Scientist: The surface this binder covers on Ribonuclease H includes a hydrophobic helical patch, neighbouring strands, and a tryptophan-rich region edged with basic side chains. The binder is an 80-residue helical minibinder.

Target: MKFYAVKKGRQPGVYRTWEAAKEQVDGYPNAEYKSFTKVTDATEYLDWDQSTIDQVFQKDEDSLKQAIAKIQQASHDVKQKQPVAERKPKELKDSVNMQQDTTAFFATIYTDGGTRNTGNFKGGHVKKTDKAAWAYLIEWDEAGKKCSTYDSNGEFGATNNKMELTALIEALKKLIELGFNQKPLLFVLDSQYVLNPITKGWLKGWKKRGWKKSTPGEIANLGCWQELDQLLDQFTDAQFEWTKGHANNRGNEFVDHTLNQFMDQM

Starting binder: MTLFEKLKEQHKEEGYYELAEKVNSLQPTIRRLMKEGLTSDQIWAIIVAYWERKGYKLSEEIYDLAYDLVAMMYWELENE

Predicted structure:
């Protein structure tokens, strides 16, 4: 087993795979990294020495702050906010005449979920009568013609996160029905709740471990996550892009409008 | 199937719960590290390095289980 320590890179740290470490060092000037067979050797390489690690677990707040400062100081010395090697379709579309990169996708999929909670504060509970809805839009070109399909539906008492998941699940089902699941696809979402487990590889790990968590109870939306994982296994070339909420692009505006129209009428 | 593999299968649920309890006990620490901007990978590395220095002999399976448990807690805390 190898541990990849990145001392100078986009995000200093210890990585389990070369692929994760490579993202931090590719194209980074004067990158410093090394592999180890022991995690304690990797952390020592990062100057996270024994006392620094021990301070993290002390009850004393001053010790914790000192440890954090040391960890962040090493990251600050080499930290640059350079983008990791991730594909951003908007950045690719801004590239002049990169037709292969900008047209590498057969279809673009937009998804969104939304709620109308009667609570007026952040973190308020969803009431059983509160409206929630989801929408997706699938767009592709066929013989020089723009094609699209969309759908929306709702549920009372559902969370925003459940609607975000449901939108993607239903879009994947539709793509399979259309026979597009083996084609290069771009999914555009504004939900880090949905995207992080997919793009960071956490979802595959959780499946492998039987969906168990360290705290009591079942993970939220377990049935949705299990269904999503089974659907994603049927796709060979799905790429995911995050976009900021209230996006200023046509597709995200369409799905936001569509789900709100559904909630107006439910 | 080796004896080690057979024992691991027979005790898998117990080993998982023991590790899960250790990660759960660290929730306050994980929250504070998240507030300071540490990533799930950094938090995992700190935790397993600490356990290794306290004399726990961590197998590859335990490193991987800890990674998945920390990532799940991180994700849940991030989305409270």
């Amino acid at each position: 087993m190898k541990f990849y320590a990145v001392k100078k890179g986009r995000q200093p740290g210890v990585y389990r795979t070369w692929e994760a470490a490579k993202e931090q060092v590719d194209g980074y000037p004067n990158a410093e990294y090394k592999s180890f067979t022991k995690v304690t050797d990797a952390t020592e390489y990062l100057d996270w020495d024994q006392s620094t690690i021990d301070q993290v677990f002390q009850k004393d707040e001053d010790s914790l702050k000192q440890a954090i400062a040391k960890i962040q100081q090493a990251s600050h010395d080499v930290k640059q906010k350079q983008p990791v090697a991730e594909r951003k379709p908007k950045e690719l579309k801004d590239s002049v005449n990169m037709q292969q990169d900008t047209t590498a996708f057969f279809a673009t999929i937009y998804t969104d979920g939304g709620t109308r909670n009667t609570g007026n504060f952040k973190g308020g509970h969803v009431k059983k009568t509160d409206k929630a809805a989801w929408a997706y839009l699938i767009e592709w070109d066929e013989a020089g013609k723009k094609c699209s399909t969309y759908d929306s539906n709702g549920e009372f008492g559902a969370t925003n996160n459940k609607m975000e998941l449901t939108a993607l699940i239903e879009a994947l089902k539709k793509l399979i029905e259309l026979g597009f699941n083996q084609k290069p696809l771009l999914f555009v979402l504004d939900s880090q709740y949905v995207l992080n487990p997919i793009t960071k590889g956490w979802l595959k790990g959780w499946k492998k471990r039987g969906w168990k968590k360290s705290t009591p109870g079942e993970i939220a939306n377990l049935g949705c996550w299990q269904e999503l994982d089974q659907l994603l296994d049927q796709f060979t070339d799905a790429q995911f892009e995050w976009t900021k909420g209230h996006a200023n692009n046509r597709g995200n505006e369409f799905v936001d409008h569509t789900l709100n129209q559904f909630m107006d009428q439910m | 199937m080796t004896l080690f593999e057979k024992l691991k299968e027979q005790h898998k649920e117990e080993g998982y719960y023991e590790l899960a309890e250790k990660v759960n006990s660290l929730q306050p620490t994980i929250r504070r590290l998240m507030k300071e901007g540490l990533t799930s990978d950094q938090i995992w590395a700190i935790i397993v390095a600490y356990w290794e220095r306290k004399g726990y002999k961590l197998s590859e399976e335990i490193y991987d289980l800890a990674y998945d448990l920390v990532a799940m807690m991180y994700w849940e805390l991030e989305n409270e």

Colleague: All structures and outcomes here are computed predictions, untested by experiment. Each variant mutates the template, the best binder so far.

Scientist: Binder Leu26, in helix 2, rests against target Phe57. Which way would L26V move binding?

Colleague: Upward, by prediction, so it enters the template. Valine still meets Phe57; its smaller size may fit better, though the contacts don't explain the gain.

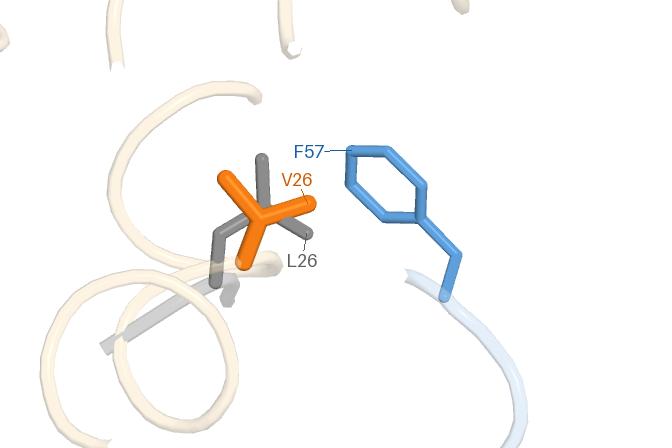
L26V beside target Phe57, with the old side chain gray, the new one orange and target residues blue. Throughout, dashed lines are the polar contacts of just the one model drawn; the text counts only contacts that most of the models share.

Scientist: Met72, in binder helix 4, touches target Trp206, Lys212, Lys213 and Ile219. How does M72L rank against the template?

Colleague: The template is predicted to bind more strongly. Leucine meets target Trp202 instead, and binder Asp68 loses its salt bridge to target Arg209. Methionine's flexible, unbranched chain probably fits better.

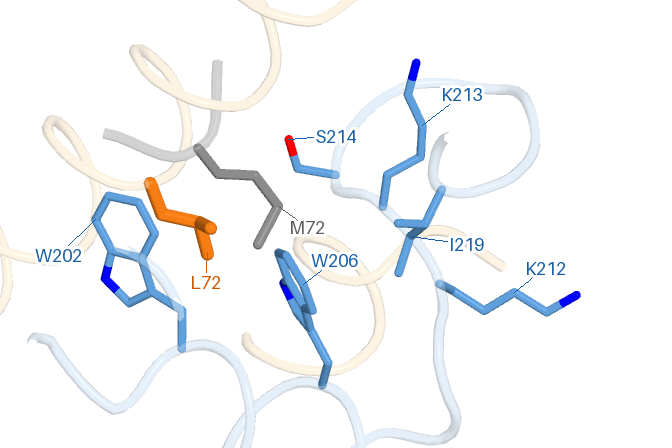
M72L with target Trp202, Trp206, Lys212, Lys213 and Ile219.

Scientist: In helix 4, binder Leu69 grazes target Ser214, and Glu76 pairs with target Lys213. Does L69R/E76D improve affinity?

Colleague: No, predicted affinity drops. Arginine still only grazes Ser214, while aspartate loses the salt bridge, perhaps being too short. Either mutation could be responsible.

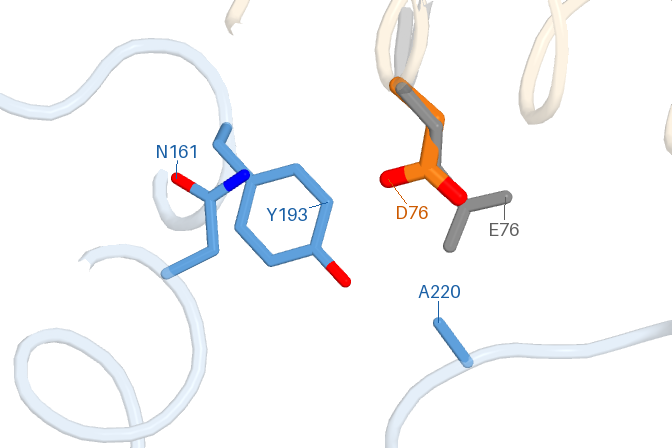
E76D near target Asn161, Tyr193 and Ala220, with the old binder overlaid on the new pose.

Scientist: Binder Glu52, in helix 3, hydrogen-bonds to target Thr40, and Ala71, in helix 4, touches target Trp202. Is E52I/A71W likely to harm binding?

Colleague: Yes, harm is expected. Isoleucine touches Thr40 without hydrogen bonds, tryptophan finds no stable partner, and the binder shifts, losing contacts with target Arg209. Lost polarity or added bulk could explain it.

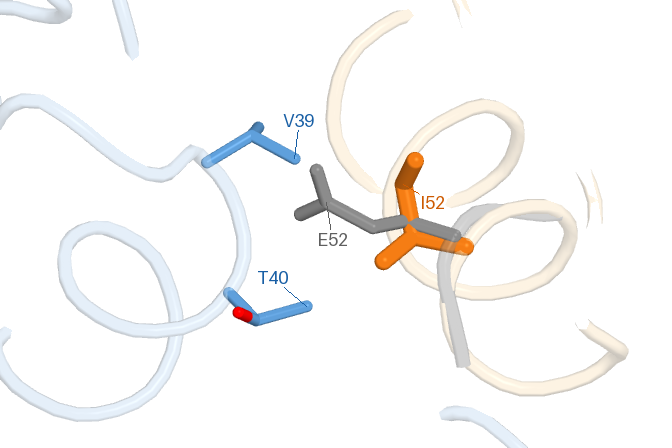
E52I near target Val39 and Thr40, with the old binder overlaid on the new pose.

Scientist: E52V/Y63K changes that glutamate and helix 4's Tyr63, which lies against target Met1, Phe3 and Val39. Where does binding go?

Colleague: Downward, in the model. Valine loses the Thr40 hydrogen bonds, and lysine only skims Met1 and Phe3. A charged chain probably covers that patch poorly, but the effects aren't separated.

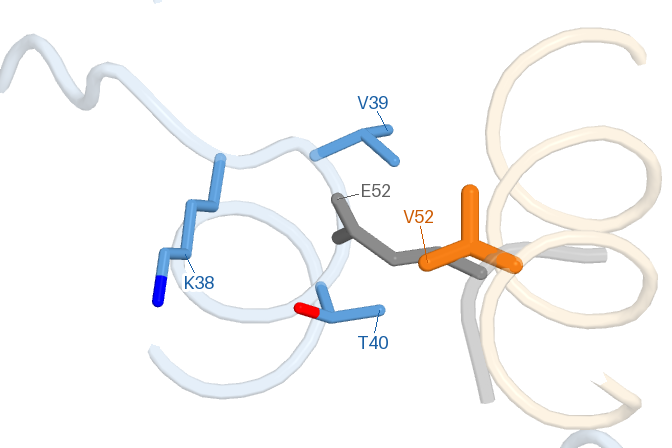
E52V with target Lys38, Val39 and Thr40.

Scientist: A45K/M72T changes helix 3's Ala45, against target Val14, and the methionine beside target Trp206. Which is stronger, variant or template?

Colleague: The template, by a large predicted margin. The variant has no reliable pose to interpret. Lysine may crowd Val14, or threonine may lack methionine's reach.

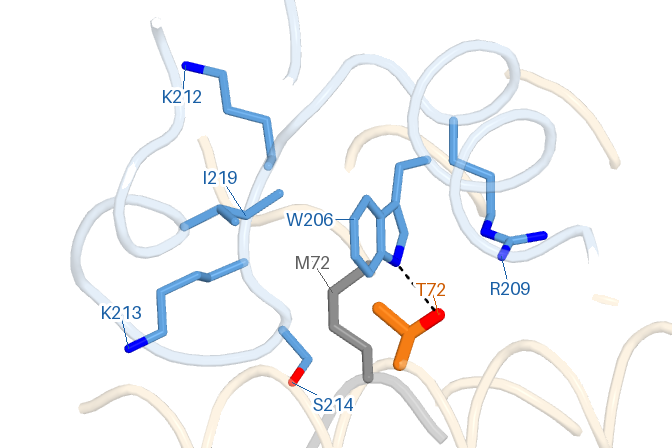
M72T with target Trp206, Lys212, Lys213 and Ile219.

Scientist: Binder Glu78, late in helix 4, brushes target Asn196. Does E78G raise affinity?

Colleague: No, computed affinity is steady, and the template stays. Glycine makes no lasting contact, suggesting the glutamate contributes little.

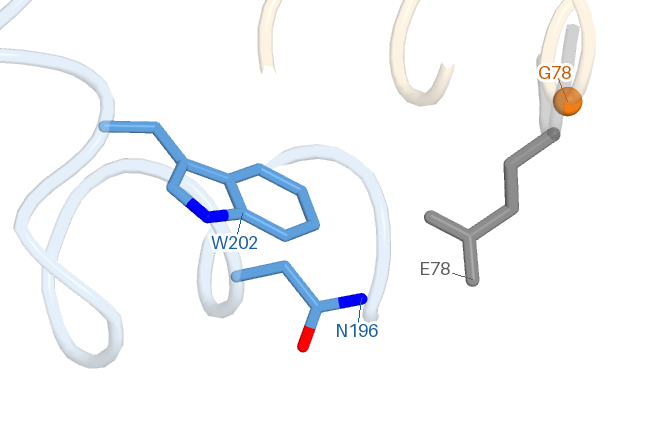
E78G with target Asn196 and Trp202.

Scientist: Helix 3's Ile46 nestles among target Trp48, Ile53, Val56, Phe57 and Ile71; helix 4's Leu65 touches target Arg209. Would I46K/L65I hurt?

Colleague: Yes, weaker binding is predicted. The new isoleucine keeps Arg209, but lysine meets target Trp48, Asp49 and Gln50 in a shifted pose. Charge in a hydrophobic cluster is the likelier cause, though it isn't isolated.

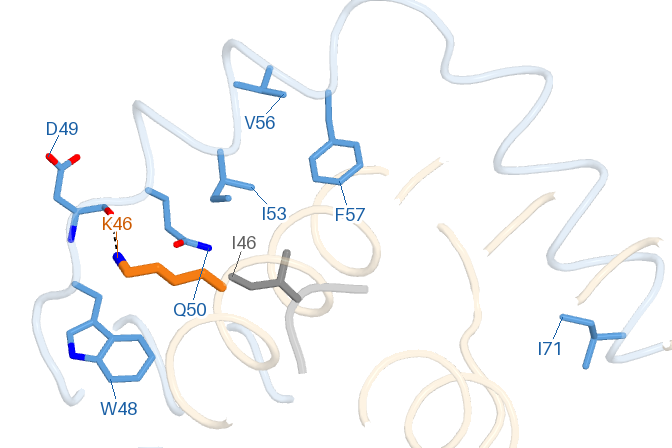
I46K with target Trp48, Asp49, Gln50, Ile53, Val56 and Phe57.

Scientist: Helix 3's Arg53 touches target Gln50. Helix 4's Trp75 contacts target Tyr193, Pro197, Trp202, Trp206 and Trp225, hydrogen-bonding to Tyr193's backbone. Which way does R53Y/W75L move binding?

Colleague: Upward, as modelled, and both mutations join the template. Tyrosine adds target Thr40, Ile53 and a hydrogen bond to Glu44. Leucine loses the backbone bond and Trp202 but keeps the other partners. Binder Asp41 also gains a salt bridge to target Lys200. Better packing at either site could contribute.

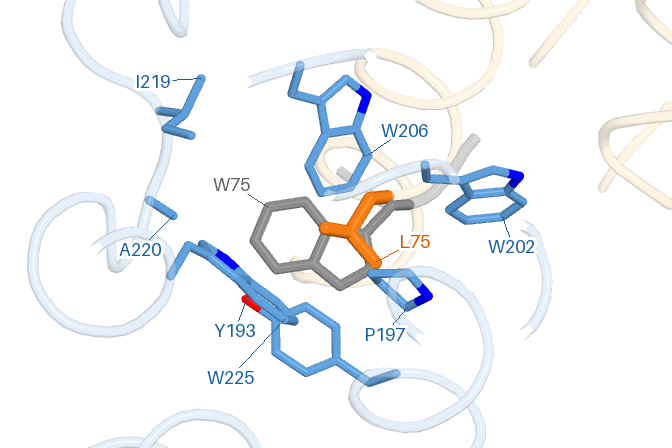
W75L among target Tyr193, Pro197, Trp202, Trp206 and Trp225.

Scientist: In helix 3, Asp41 also touches target Tyr15, and Glu52 now meets target Val39. How does D41L/E52L rank?

Colleague: Far below the template in predicted binding. The leucines touch target Tyr15 and Thr40, but the Lys200 bridge disappears and the binder shifts, losing helix 2 contacts. One or both acids may help position it.

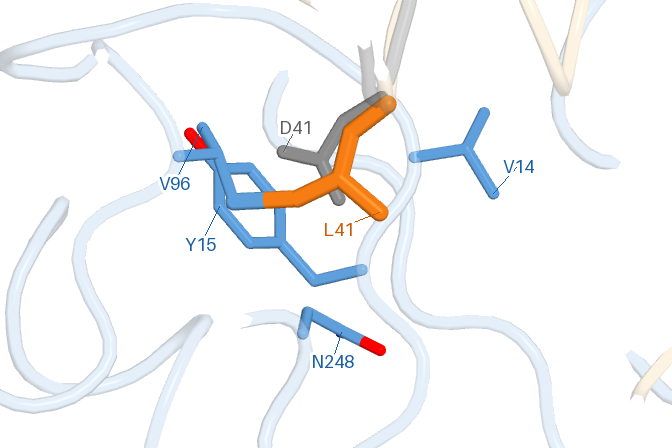
D41L near target Val14 and Tyr15, with the old binder overlaid on the new pose.

Scientist: Helix 4's Glu60 touches target Met1. Does E60D improve affinity?

Colleague: No, predicted affinity holds, so glutamate stays. Aspartate keeps the charge and contact, adding a hydrogen bond to Met1's backbone without evident benefit.

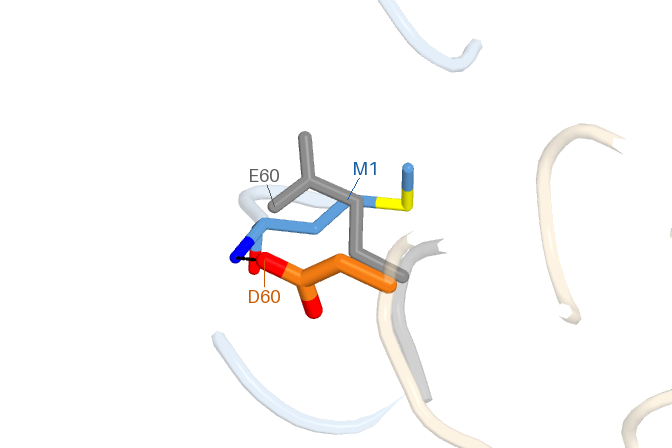
E60D beside target Met1.

Scientist: Helix 2's Leu33 lies against target Val56 and Ile68, while the binder's terminal Glu80 grazes target Gly124. Is L33D/E80Y harmful?

Colleague: Yes, the predicted loss is large. Aspartate keeps only Ile68, tyrosine has no steady partner, and contacts from helix 2 to target Lys212 and Ser214 are lost. Stripping water from a carboxylate is costly, making aspartate the suspect, although both change together.

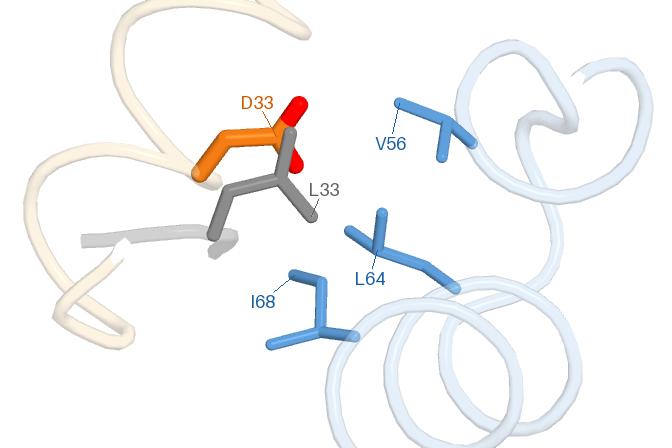
L33D with target Val56, Leu64 and Ile68.

Scientist: Binder Tyr53 contacts target Thr40, Glu44, Gln50 and Ile53. In what direction would Y53M move binding?

Colleague: It stays put in the prediction, and tyrosine remains. Methionine keeps Gln50 and Ile53, so the Glu44 hydrogen bond appears dispensable.

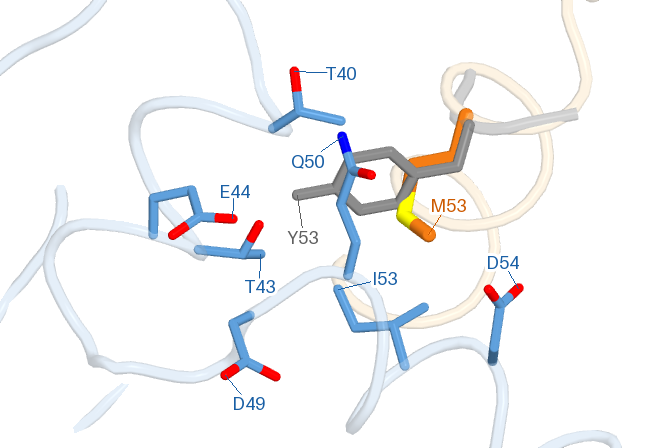
Y53M with target Thr40, Glu44, Gln50 and Ile53.

Scientist: Y53K/A71S changes that tyrosine and the alanine against target Trp202. Does variant or template bind more strongly?

Colleague: Neither; they are predicted equivalent, so the template stands. Lysine touches target Thr40 and Gln50, while serine keeps Trp202 and hydrogen-bonds to target Trp206. Both may be neutral, or they may cancel.

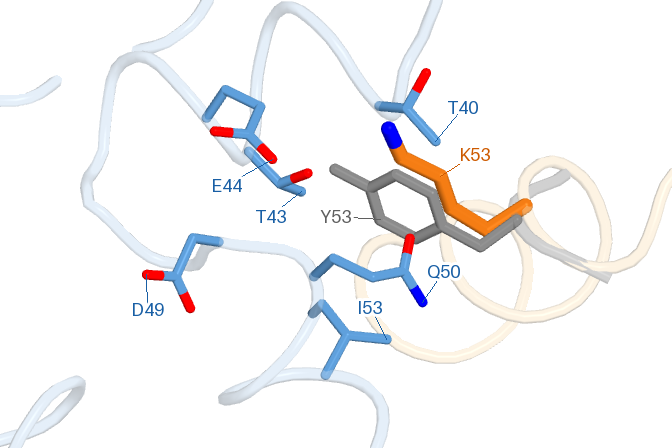
Y53K with target Thr40, Glu44, Gln50 and Ile53.

Scientist: Helix 3's Ile47 rests on target Phe57, and binder Ala71 on target Trp202. Does I47V/A71S improve affinity?

Colleague: Yes, predicted affinity improves, and both are kept. Valine only brushes Phe57, serine again bonds to target Trp206, and binder Thr29 gains target Val56. The hydrogen bond or eased crowding may help; neither mutation appears alone.

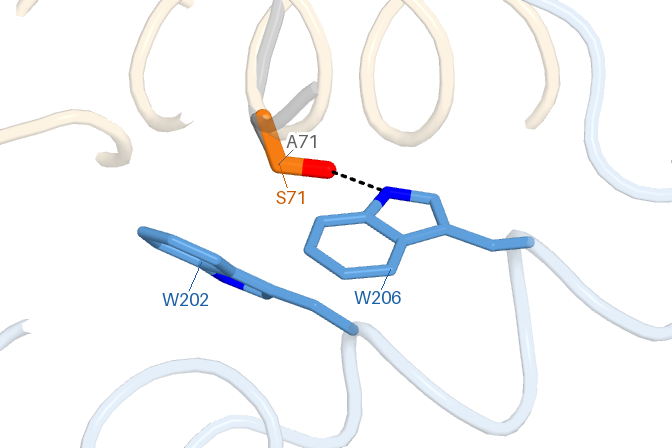
A71S with target Trp202 and Trp206.

Scientist: Which design is best overall?

Colleague: L26V/I47V/R53Y/A71S/W75L, predicted to bind far better than the start, with a confidently modelled interface.

Final binder: MTLFEKLKEQHKEEGYYELAEKVNSVQPTIRRLMKEGLTSDQIWAIVVAYWEYKGYKLSEEIYDLAYDLVSMMYLELENE

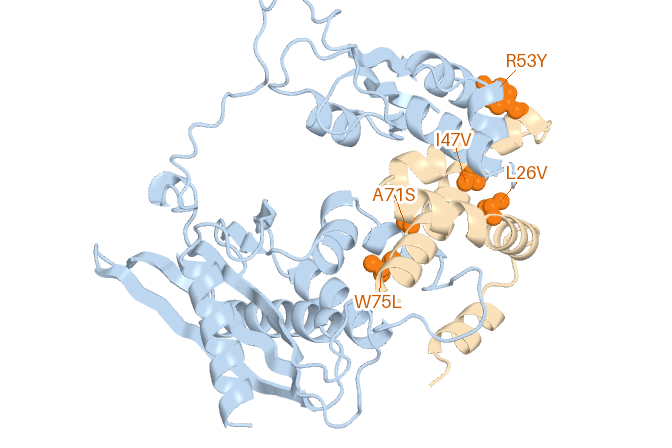
The final complex, target pale blue and binder pale orange, with side chains differing from the start as orange spheres.

Scientist: What does this target want from a binder?

Colleague: The predictions favor hydrophobic binder residues Val26, Leu33 and Ile46 over the target's Val56, Phe57 and Ile68 patch, with valine at binder position 47. Against the strands, they favor keeping small Ala45 and aromatic Tyr63. The target's tryptophans suit the binder's flexible Met72, hydrophobic Leu75 and small, polar Ser71. Binder acids Asp41, Asp68 and Glu76 pair with target Lys200, Arg209 and Lys213, while binder positions 53, 60 and 78 tolerate the changes tried.

The predictions discourage charges on hydrophobic patches, branched residues at binder position 72, bulk at 71, and hydrophobic replacements for Asp41 or Glu52. Much of this rests on paired mutations; the preferences for Val26 and Met72 have the most direct support.